# Designing a minibinder against the ATP synthase delta subunit of Mycoplasmopsis cynos

The site on F0F1 ATP synthase subunit delta from Mycoplasmopsis cynos poses a mixed chemical problem. Its helices and loops present aliphatic and aromatic side chains among acidic and other polar ones, so a binder must cover nonpolar surface without leaving charges buried and unpaired. All structures and binding effects described here are computational predictions, with no experimental measurement behind them.

Target sequence: MYQKSHASAYAVAIFDIVQEEKEDKFKKLQNEFELLKEIIDSNPEFIDYLKNDSISETTRLETIDLAFKDFDWIITNTLKVVTIRKAITYLKKIIIEYLKLSNRHLKVRYIQVVSRLSIIRKATWRYKIKITKNHT

Starting 64-residue minibinder: SRPKAADEPLTPREVRDLTAIFRIAVSLYRRGRMSAETLRELVDPLKEQFGLHVEEVYERVAAE

Computed backbone of the complex, before any changes:
Amino acid sequence: MYQKSHASAYAVAIFDIVQEEKEDKFKKLQNEFELLKEIIDSNPEFIDYLKNDSISETTRLETIDLAFKDFDWIITNTLKVVTIRKAITYLKKIIIEYLKLSNRHLKVRYIQVVSRLSIIRKATWRYKIKITKNHT
Amino acid sequence: SRPKAADEPLTPREVRDLTAIFRIAVSLYRRGRMSAETLRELVDPLKEQFGLHVEEVYERVAAE
Repeated sequence: MYQKSHASAYAVAIFDIVQEEKEDKFKKLQNEFELLKEIIDSNPEFIDYLKNDSISETTRLETIDLAFKDFDWIITNTLKVVTIRKAITYLKKIIIEYLKLSNRHLKVRYIQVVSRLSIIRKATWRYKIKITKNHT
Repeated sequence: SRPKAADEPLTPREVRDLTAIFRIAVSLYRRGRMSAETLRELVDPLKEQFGLHVEEVYERVAAE
């Protein structure tokens, strides 16, 4: 119960931050959170490293900044916040919950764009079929 | 935590932690999400903190 509540709260906070930035950022962050999830799934010992209180917090945060230097600041900030707050065990669920919110948001936008493009592509497709039939 | 002497052995826990860091870094490098320069920036301070045996851990991970 508490675990679900914490993960959802983090995911909503991340979603709200992304929504306040730029609309185009949703696609970038969806890709980067998906990659982060994949990397962590393949390397679960990194979570154990971030949980290791025998290593100073400063060192663990610096590792995040260096390793994820190429990622958006929201990615590195999410990792640092869950590390500081000792919530790193929720990270996978936070990512999953964020991706649900992001996917729902992007699906609405995608449907609007595809509906307009499908009219144009149907016309182009019919033209190409007509040319092919006449040639045979 | 104090720097190790250059040739001081790594503890099993230090080996595990360094391995975890290097696996993330090498994975990101192979995916084009980390430059060779950033990878060196990550490895070099660890050698200063943990000594020369860090390179052996890195090379083992990179060979995976």

In the starting model, the binder's first helix lays Ile21, Ile24 and Leu28 across a target patch that includes Ile39, Phe46, Tyr49 and Phe68. The following loop and second helix meet target residues 66 to 71. Each variant is made from, and compared with, the template, meaning the best design so far. All edits are to the binder.

## Variant 1: E41A

E41A is predicted to bind worse. Glu41, on the second helix, forms a salt bridge with target Lys69, whereas alanine only grazes target Leu66. The lost charge pair is the likely cost.

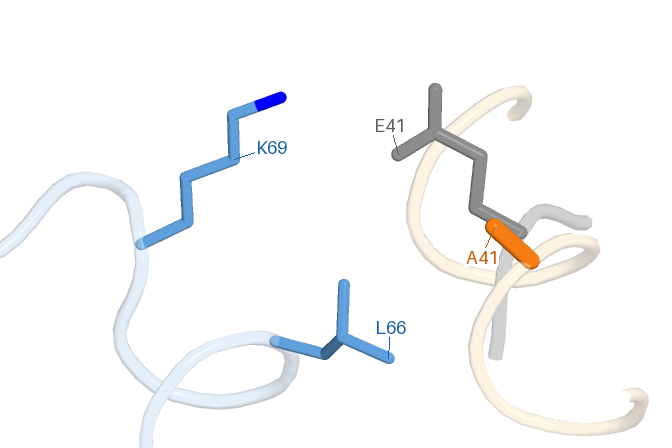
E41A near target Leu66 and Lys69, with the old side chain gray, the new one orange and target residues blue. In every panel, a dashed line is a polar contact in that particular model; only those that persist from model to model count as bonds in the text.

## Variant 2: R23F + I24Y

With R23F + I24Y, the design is predicted to bind much worse. In the template's first helix, Arg23 only brushes target Asn43, while Ile24 rests against target Ile39, Asn43, Phe46 and Phe68. The variant has no reliable modelled pose. Tyrosine may crowd that largely nonpolar pocket, but the edits cannot be separated.

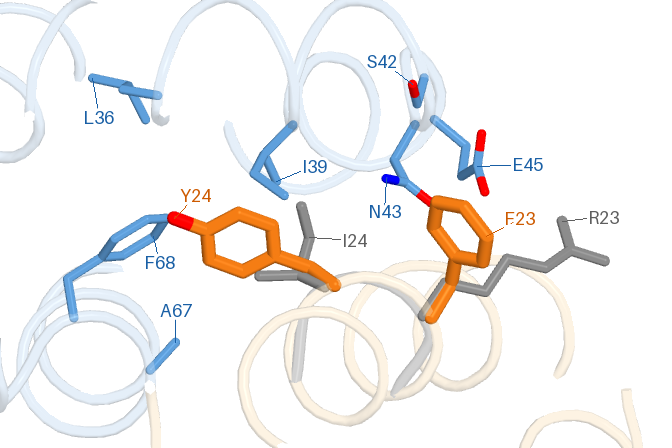
R23F + I24Y laid onto the earlier design's pose, near target Ile39, Asn43, Glu45 and Phe68.

## Variant 3: R31D

R31D is predicted to bind much worse. At the end of the first helix, Arg31 lies along target Leu35 and Ile39 and pairs with Glu38. Aspartate keeps no stable contact, and binder Leu28 loses target Ile39 and Phe68. A short, negative side chain probably suits neither the nonpolar surface nor the neighbouring glutamate.

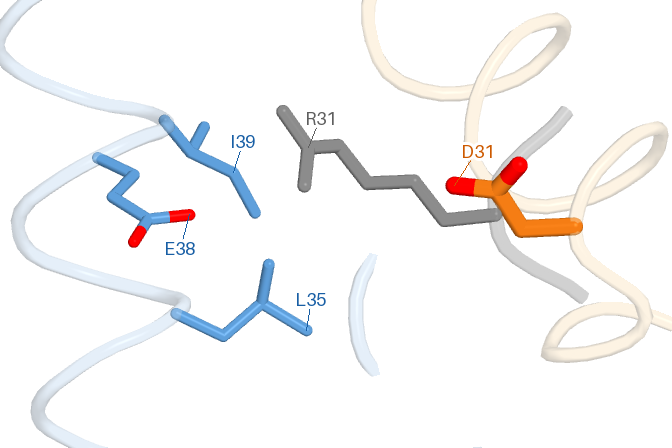
R31D beside target Leu35, Glu38 and Ile39.

## Variant 4: A20R

The A20R variant is predicted to bind far worse. Ala20, in the first helix, sits against target Glu45. Arginine might seem a natural partner for that acid, yet no dependable pose emerges, suggesting too little room for a long side chain.

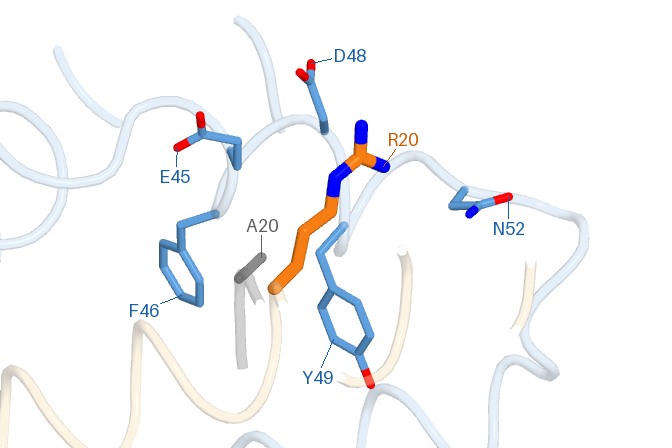
A20R near target Glu45, Phe46, Asp48 and Tyr49.

## Variant 5: R33H

R33H is predicted to bind worse. From the binder's loop, Arg33 forms salt bridges with target Glu32 and Asp70, hydrogen-bonds to the Asp70 backbone and touches Phe71. Histidine contacts only target Leu35, presumably lacking the reach and charge to engage the acids.

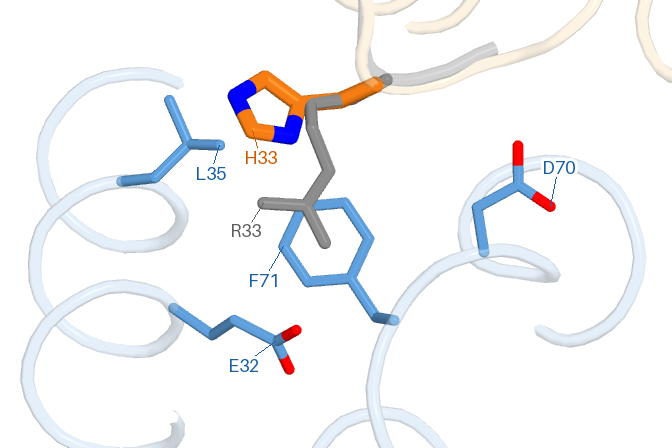
R33H among target Glu32, Leu35, Asp70 and Phe71.

## Variant 6: R23I

For R23I, the design is predicted to bind much worse. Where arginine barely reaches target Asn43, isoleucine packs against Asn43 and Glu45. Elsewhere, binder Asp17 loses its hydrogen bond to target Asn52, and binder Arg33 its salt bridge to Asp70. A branched hydrocarbon beside polar groups may unsettle the fit.

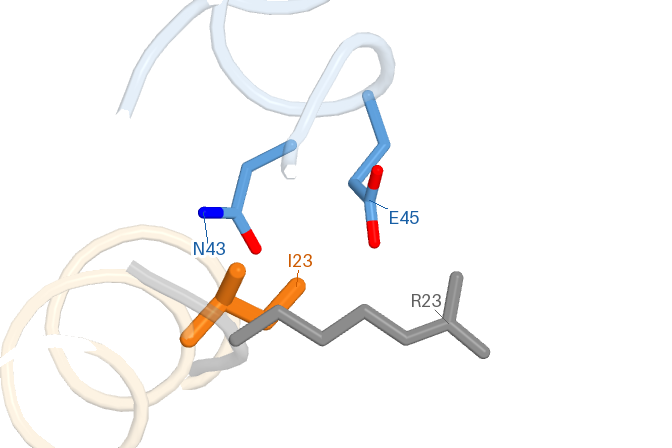
R23I next to target Asn43 and Glu45.

## Variant 7: M34R

M34R is predicted to bind better and becomes the template. Met34, in the loop, rests on target Ala67; arginine instead hydrogen-bonds to the backbone of Leu66 and Ala67. Carbonyls near a helix end are good partners for a cationic donor, which may explain the gain. Binder Leu28 and Arg33 also pick up target Leu35, although Arg33 releases Asp70 and Phe71.

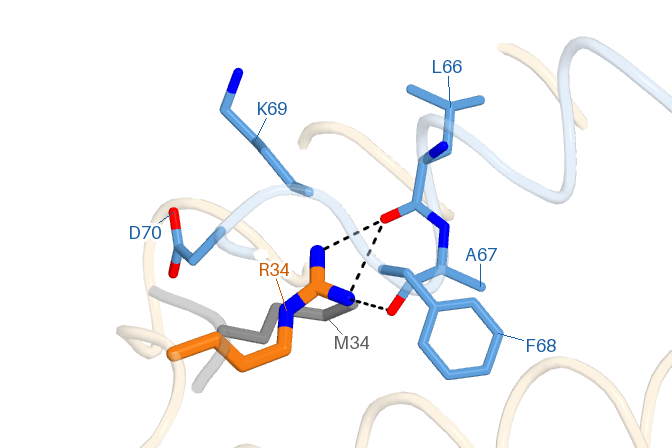
M34R alongside target Leu66, Ala67, Lys69 and Asp70.

## Variant 8: R13E + E41D

The pair R13E + E41D is predicted to bind much worse. In the first helix, Glu13 replaces arginine's packing on target Asn52 with a hydrogen bond. The shorter Asp41 loses the salt bridge to target Lys69 and scarcely touches Leu66. That loss echoes E41A, although added negative charge near target Asp48 could also contribute.

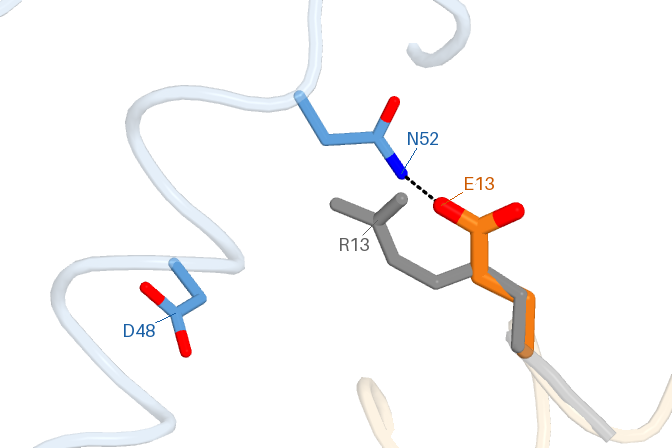
R13E near target Asp48 and Asn52.

## Variant 9: I21V + R33L

Together, I21V + R33L are predicted to bind far worse. Val21 retains isoleucine's contacts with target Phe46, Tyr49 and Thr63. Leu33 gives up the salt bridge to target Glu32, and binder Arg31 loses target Ile39. The missing charge is a plausible cause, given R33H, but valine may also fill its pocket less well.

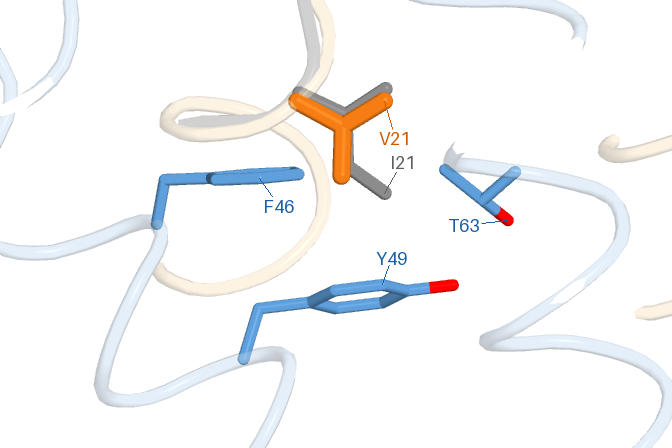
I21V against target Phe46, Tyr49 and Thr63.

## Variant 10: A25L

A25L is predicted to bind much worse. Ala25, on the first helix, makes only glancing contact with target Ala67, and the leucine variant cannot be placed with confidence. No contacts are therefore available to explain the loss.

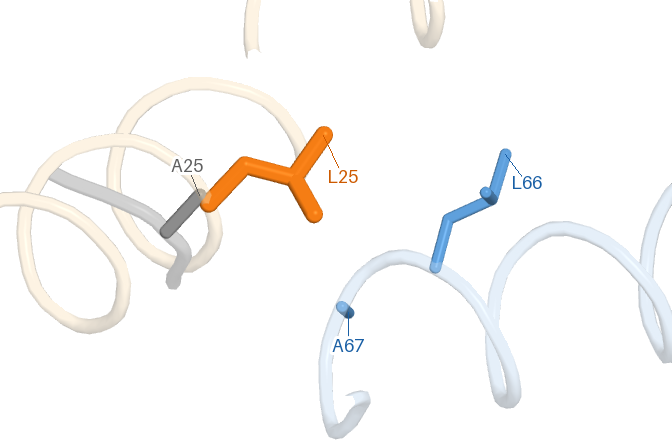
A25L near target Leu66 and Ala67.

## Variant 11: D17Y

The D17Y variant is predicted to bind better and is carried forward. Asp17, in the first helix, touches target Tyr49 and hydrogen-bonds to Asn52. Tyrosine keeps a hydrogen bond to Asn52 while packing against Asp48, Tyr49, Asn52 and Ile55. It probably helps by covering more surface and removing a negative charge near Asp48. Binder Arg16 and Gln49 gain contacts with target Glu45 and Thr59, respectively, while binder Leu28 and Arg31 lose some packing.

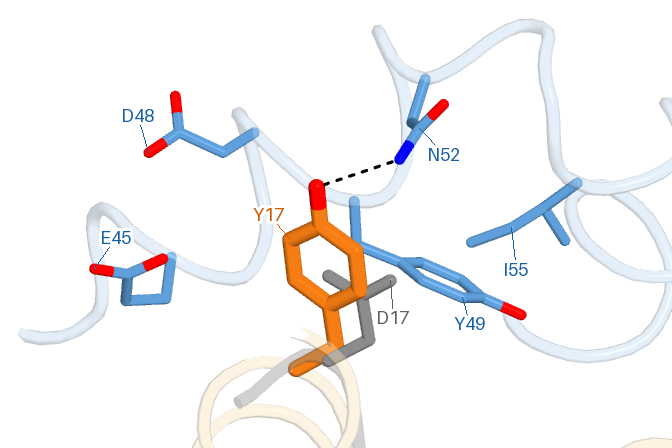
D17Y among target Asp48, Tyr49, Asn52 and Ile55.

## Variant 12: R13N + L28V

R13N + L28V is predicted to bind worse. Position 13 loses a contact with target Asn52 that was already marginal. Val28 keeps target Phe71 but no longer reaches Ile39, and binder Tyr17 stops packing on Asn52. Shortening the hydrophobic side chain may matter, though neither edit is tested alone.

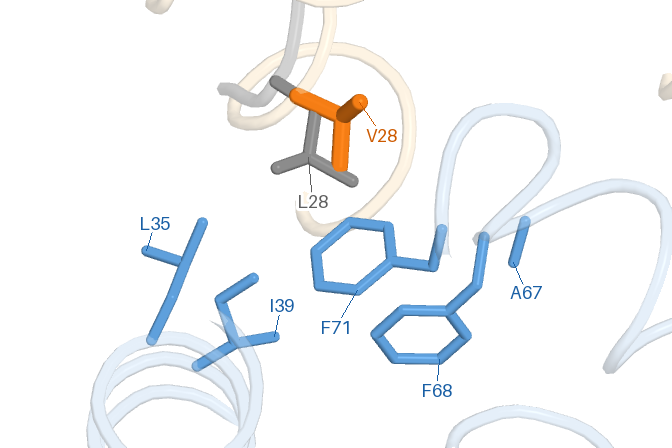
L28V near target Leu35, Ile39, Phe68 and Phe71.

## Variant 13: R34K

R34K is predicted to bind about as well as the template, which keeps Arg34. Lysine makes the same hydrogen bonds to the backbone of target Leu66 and Ala67, and binder Leu28 regains target Phe68. Either long, cationic donor seems adequate.

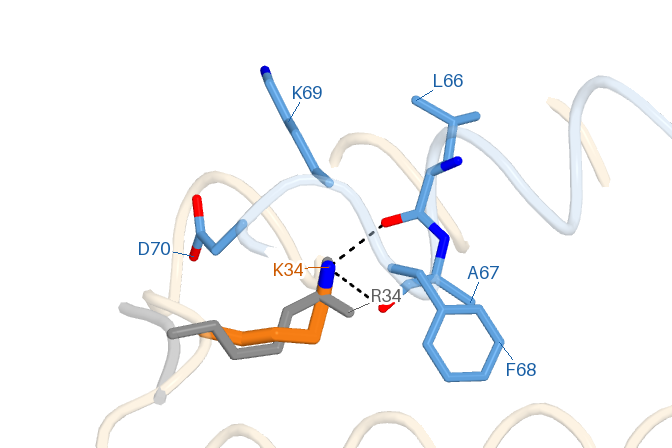
R34K alongside target Leu66, Ala67, Lys69 and Asp70.

## Variant 14: A20N + L42F

With A20N + L42F, the design is predicted to bind much worse. Asn20 contacts target Phe46 and Tyr49 in place of Glu45 and Phe46. On the second helix, Phe42 adds target Lys69 to leucine's contact with Leu66. The pose shifts, and binder Tyr17 leaves target Asp48 and Tyr49 for Thr59. Either enlargement could be displacing the binder.

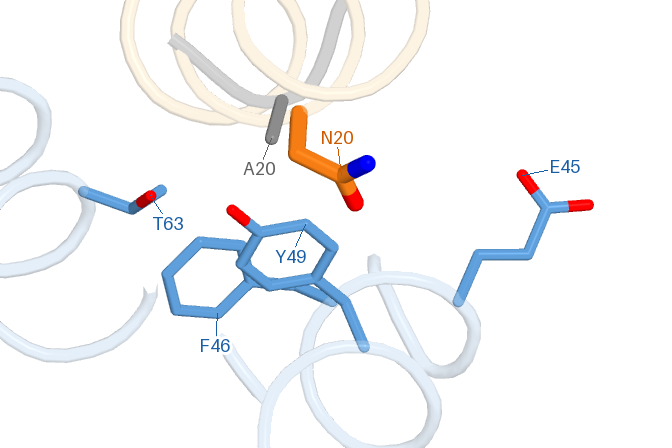
A20N near target Glu45, Phe46 and Tyr49, with the old binder laid onto the new pose.

## Variant 15: Q49T

Q49T leaves predicted binding essentially unchanged and is not adopted. On the binder's second helix, threonine both packs against and hydrogen-bonds to target Thr59, as glutamine does. The shorter polar side chain apparently offers an equivalent interaction.

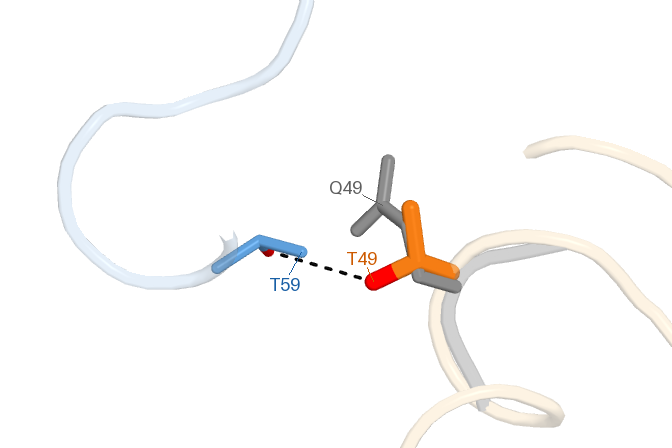
Q49T beside target Thr59.

## Variant 16: L28F

L28F is predicted to bind much like the template, so Leu28 stays. Phenylalanine adds target Leu35 and Phe68 to leucine's contacts with Ile39 and Phe71. The patch accommodates a ring, but the contacts do not explain why broader packing brings no gain.

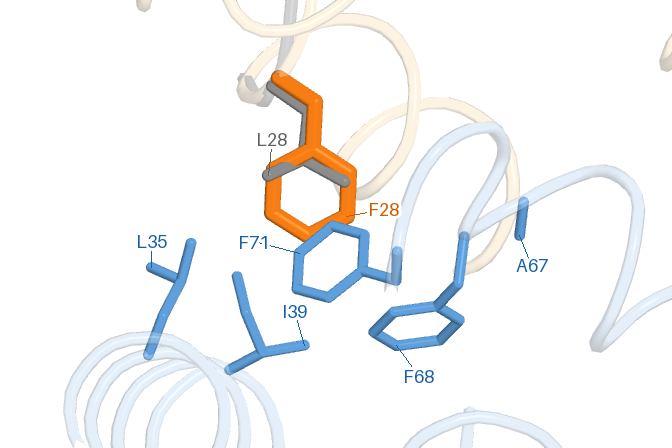
L28F among target Leu35, Ile39, Phe68 and Phe71.

## Variant 17: I24M + L42Y

The combination I24M + L42Y is predicted to bind far worse. Met24 keeps isoleucine's partners, target Ile39, Asn43, Phe46 and Phe68. Tyr42 extends from target Leu66 to Ala67 and hydrogen-bonds to the Ala67 backbone, while binder Thr38 loses target Lys69. Methionine's flexibility or tyrosine's bulk could be responsible; the contacts alone do not account for so large a drop.

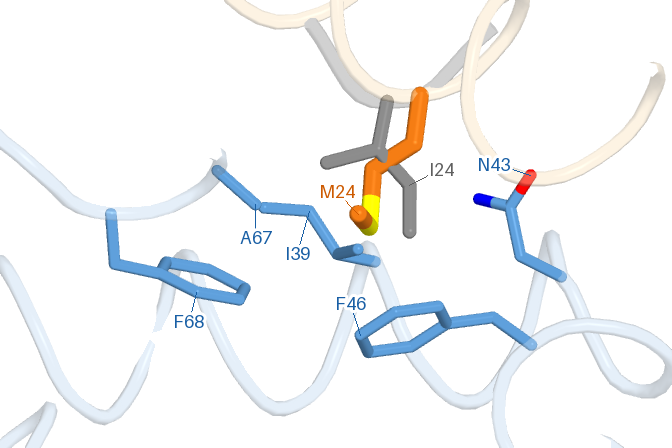
I24M against target Ile39, Asn43, Phe46 and Phe68.

## Variant 18: A25W

A25W is predicted to bind worse. Tryptophan makes no lasting target contact, where alanine skims Ala67. Binder Arg34 trades its hydrogen bond to the target Leu66 backbone for a salt bridge with Asp70, and binder Thr38 loses Lys69. Added bulk may disturb neighbouring residues, although size alone cannot explain why leucine fares worse still.

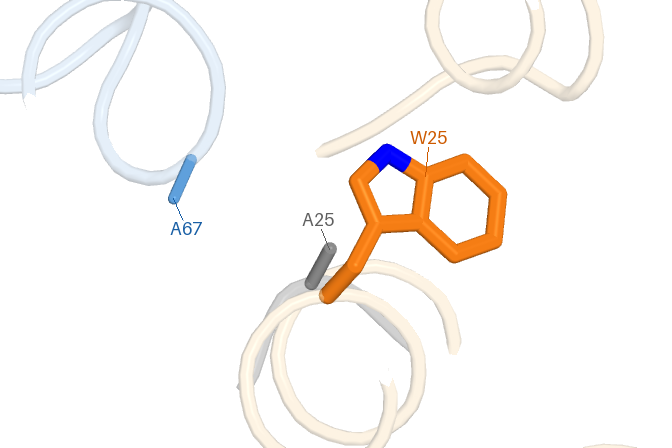
A25W near target Ala67.

## Variant 19: R34L + Q49W

R34L + Q49W is predicted to bind better and replaces the template. Leu34 gives up the backbone hydrogen bonds and only lightly touches target Leu66, Ala67 and Lys69. Trp49 loses the hydrogen bond to target Thr59 but spreads over Ile55, Ser56 and Thr59. Binder Leu28, Thr38 and Leu42 gain packing on target Phe68, Leu66 and Thr63, respectively, while binder Glu41 loses its salt bridge to Lys69. Wider nonpolar burial plausibly outweighs the polar losses, but neither edit can be credited alone.

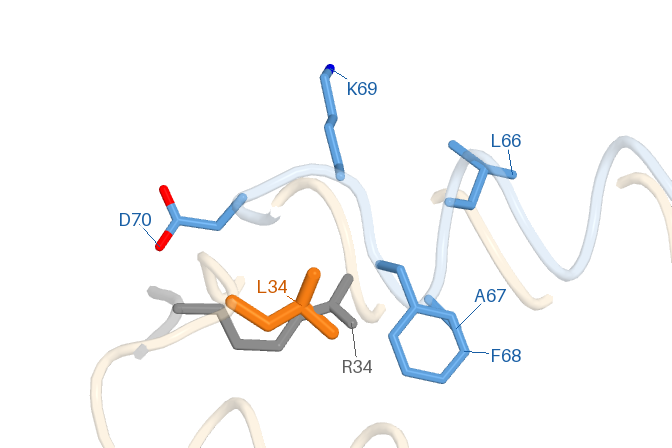
R34L alongside target Leu66, Ala67, Lys69 and Asp70.

## The final design

The best design overall is variant 19, which carries D17Y + R34L + Q49W. It is predicted to bind much better than the starting design, and its interface is modelled with confidence.

Final sequence: SRPKAADEPLTPREVRYLTAIFRIAVSLYRRGRLSAETLRELVDPLKEWFGLHVEEVYERVAAE

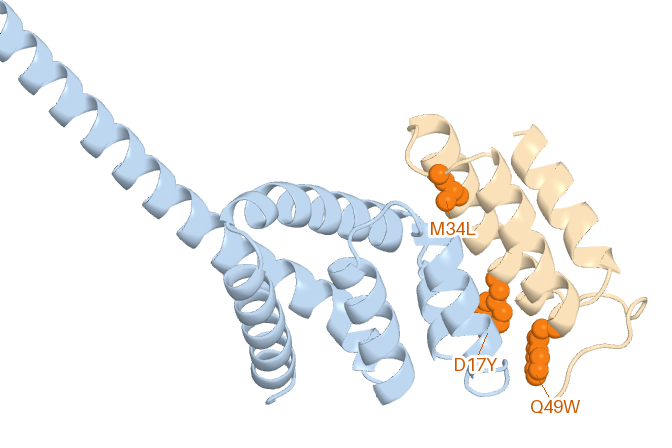
The whole final complex, with the target pale blue, the binder pale orange and side chains that differ from the start as orange spheres.

## What this target wants from a binder

The predictions favor a hydrophobic stripe along the binder's first helix. Ile21 and Ile24 cover the target surface around Phe46, and leucine or phenylalanine at binder position 28 meets target Ile39, Phe68 and Phe71. On the second helix, Thr38, Leu42 and Pro45 surround target Leu66.

Near target Tyr49 and Ile55, the models favor aromatic side chains. Binder Tyr17, which combines packing with a hydrogen bond to target Asn52, has the clearest support; binder Phe50 also packs here, and Trp49 is supported as part of a pair. At the other end, they favor long, positive side chains, with binder Arg31 facing target Glu38 and binder Arg33 facing Glu32 and Asp70.

Binder position 34 is more permissive, accepting arginine, lysine or, alongside Trp49, leucine. Glutamate is preferred to alanine at 41, although its salt bridge is absent from the final model.

The predictions argue against enlarging binder Ala20 or Ala25, making Arg23 hydrophobic, or removing the positive charge at 31 or 33. Replacements at 24 and aromatic rings at 42 also fare poorly, but appear only in paired edits, so those cautions are less certain.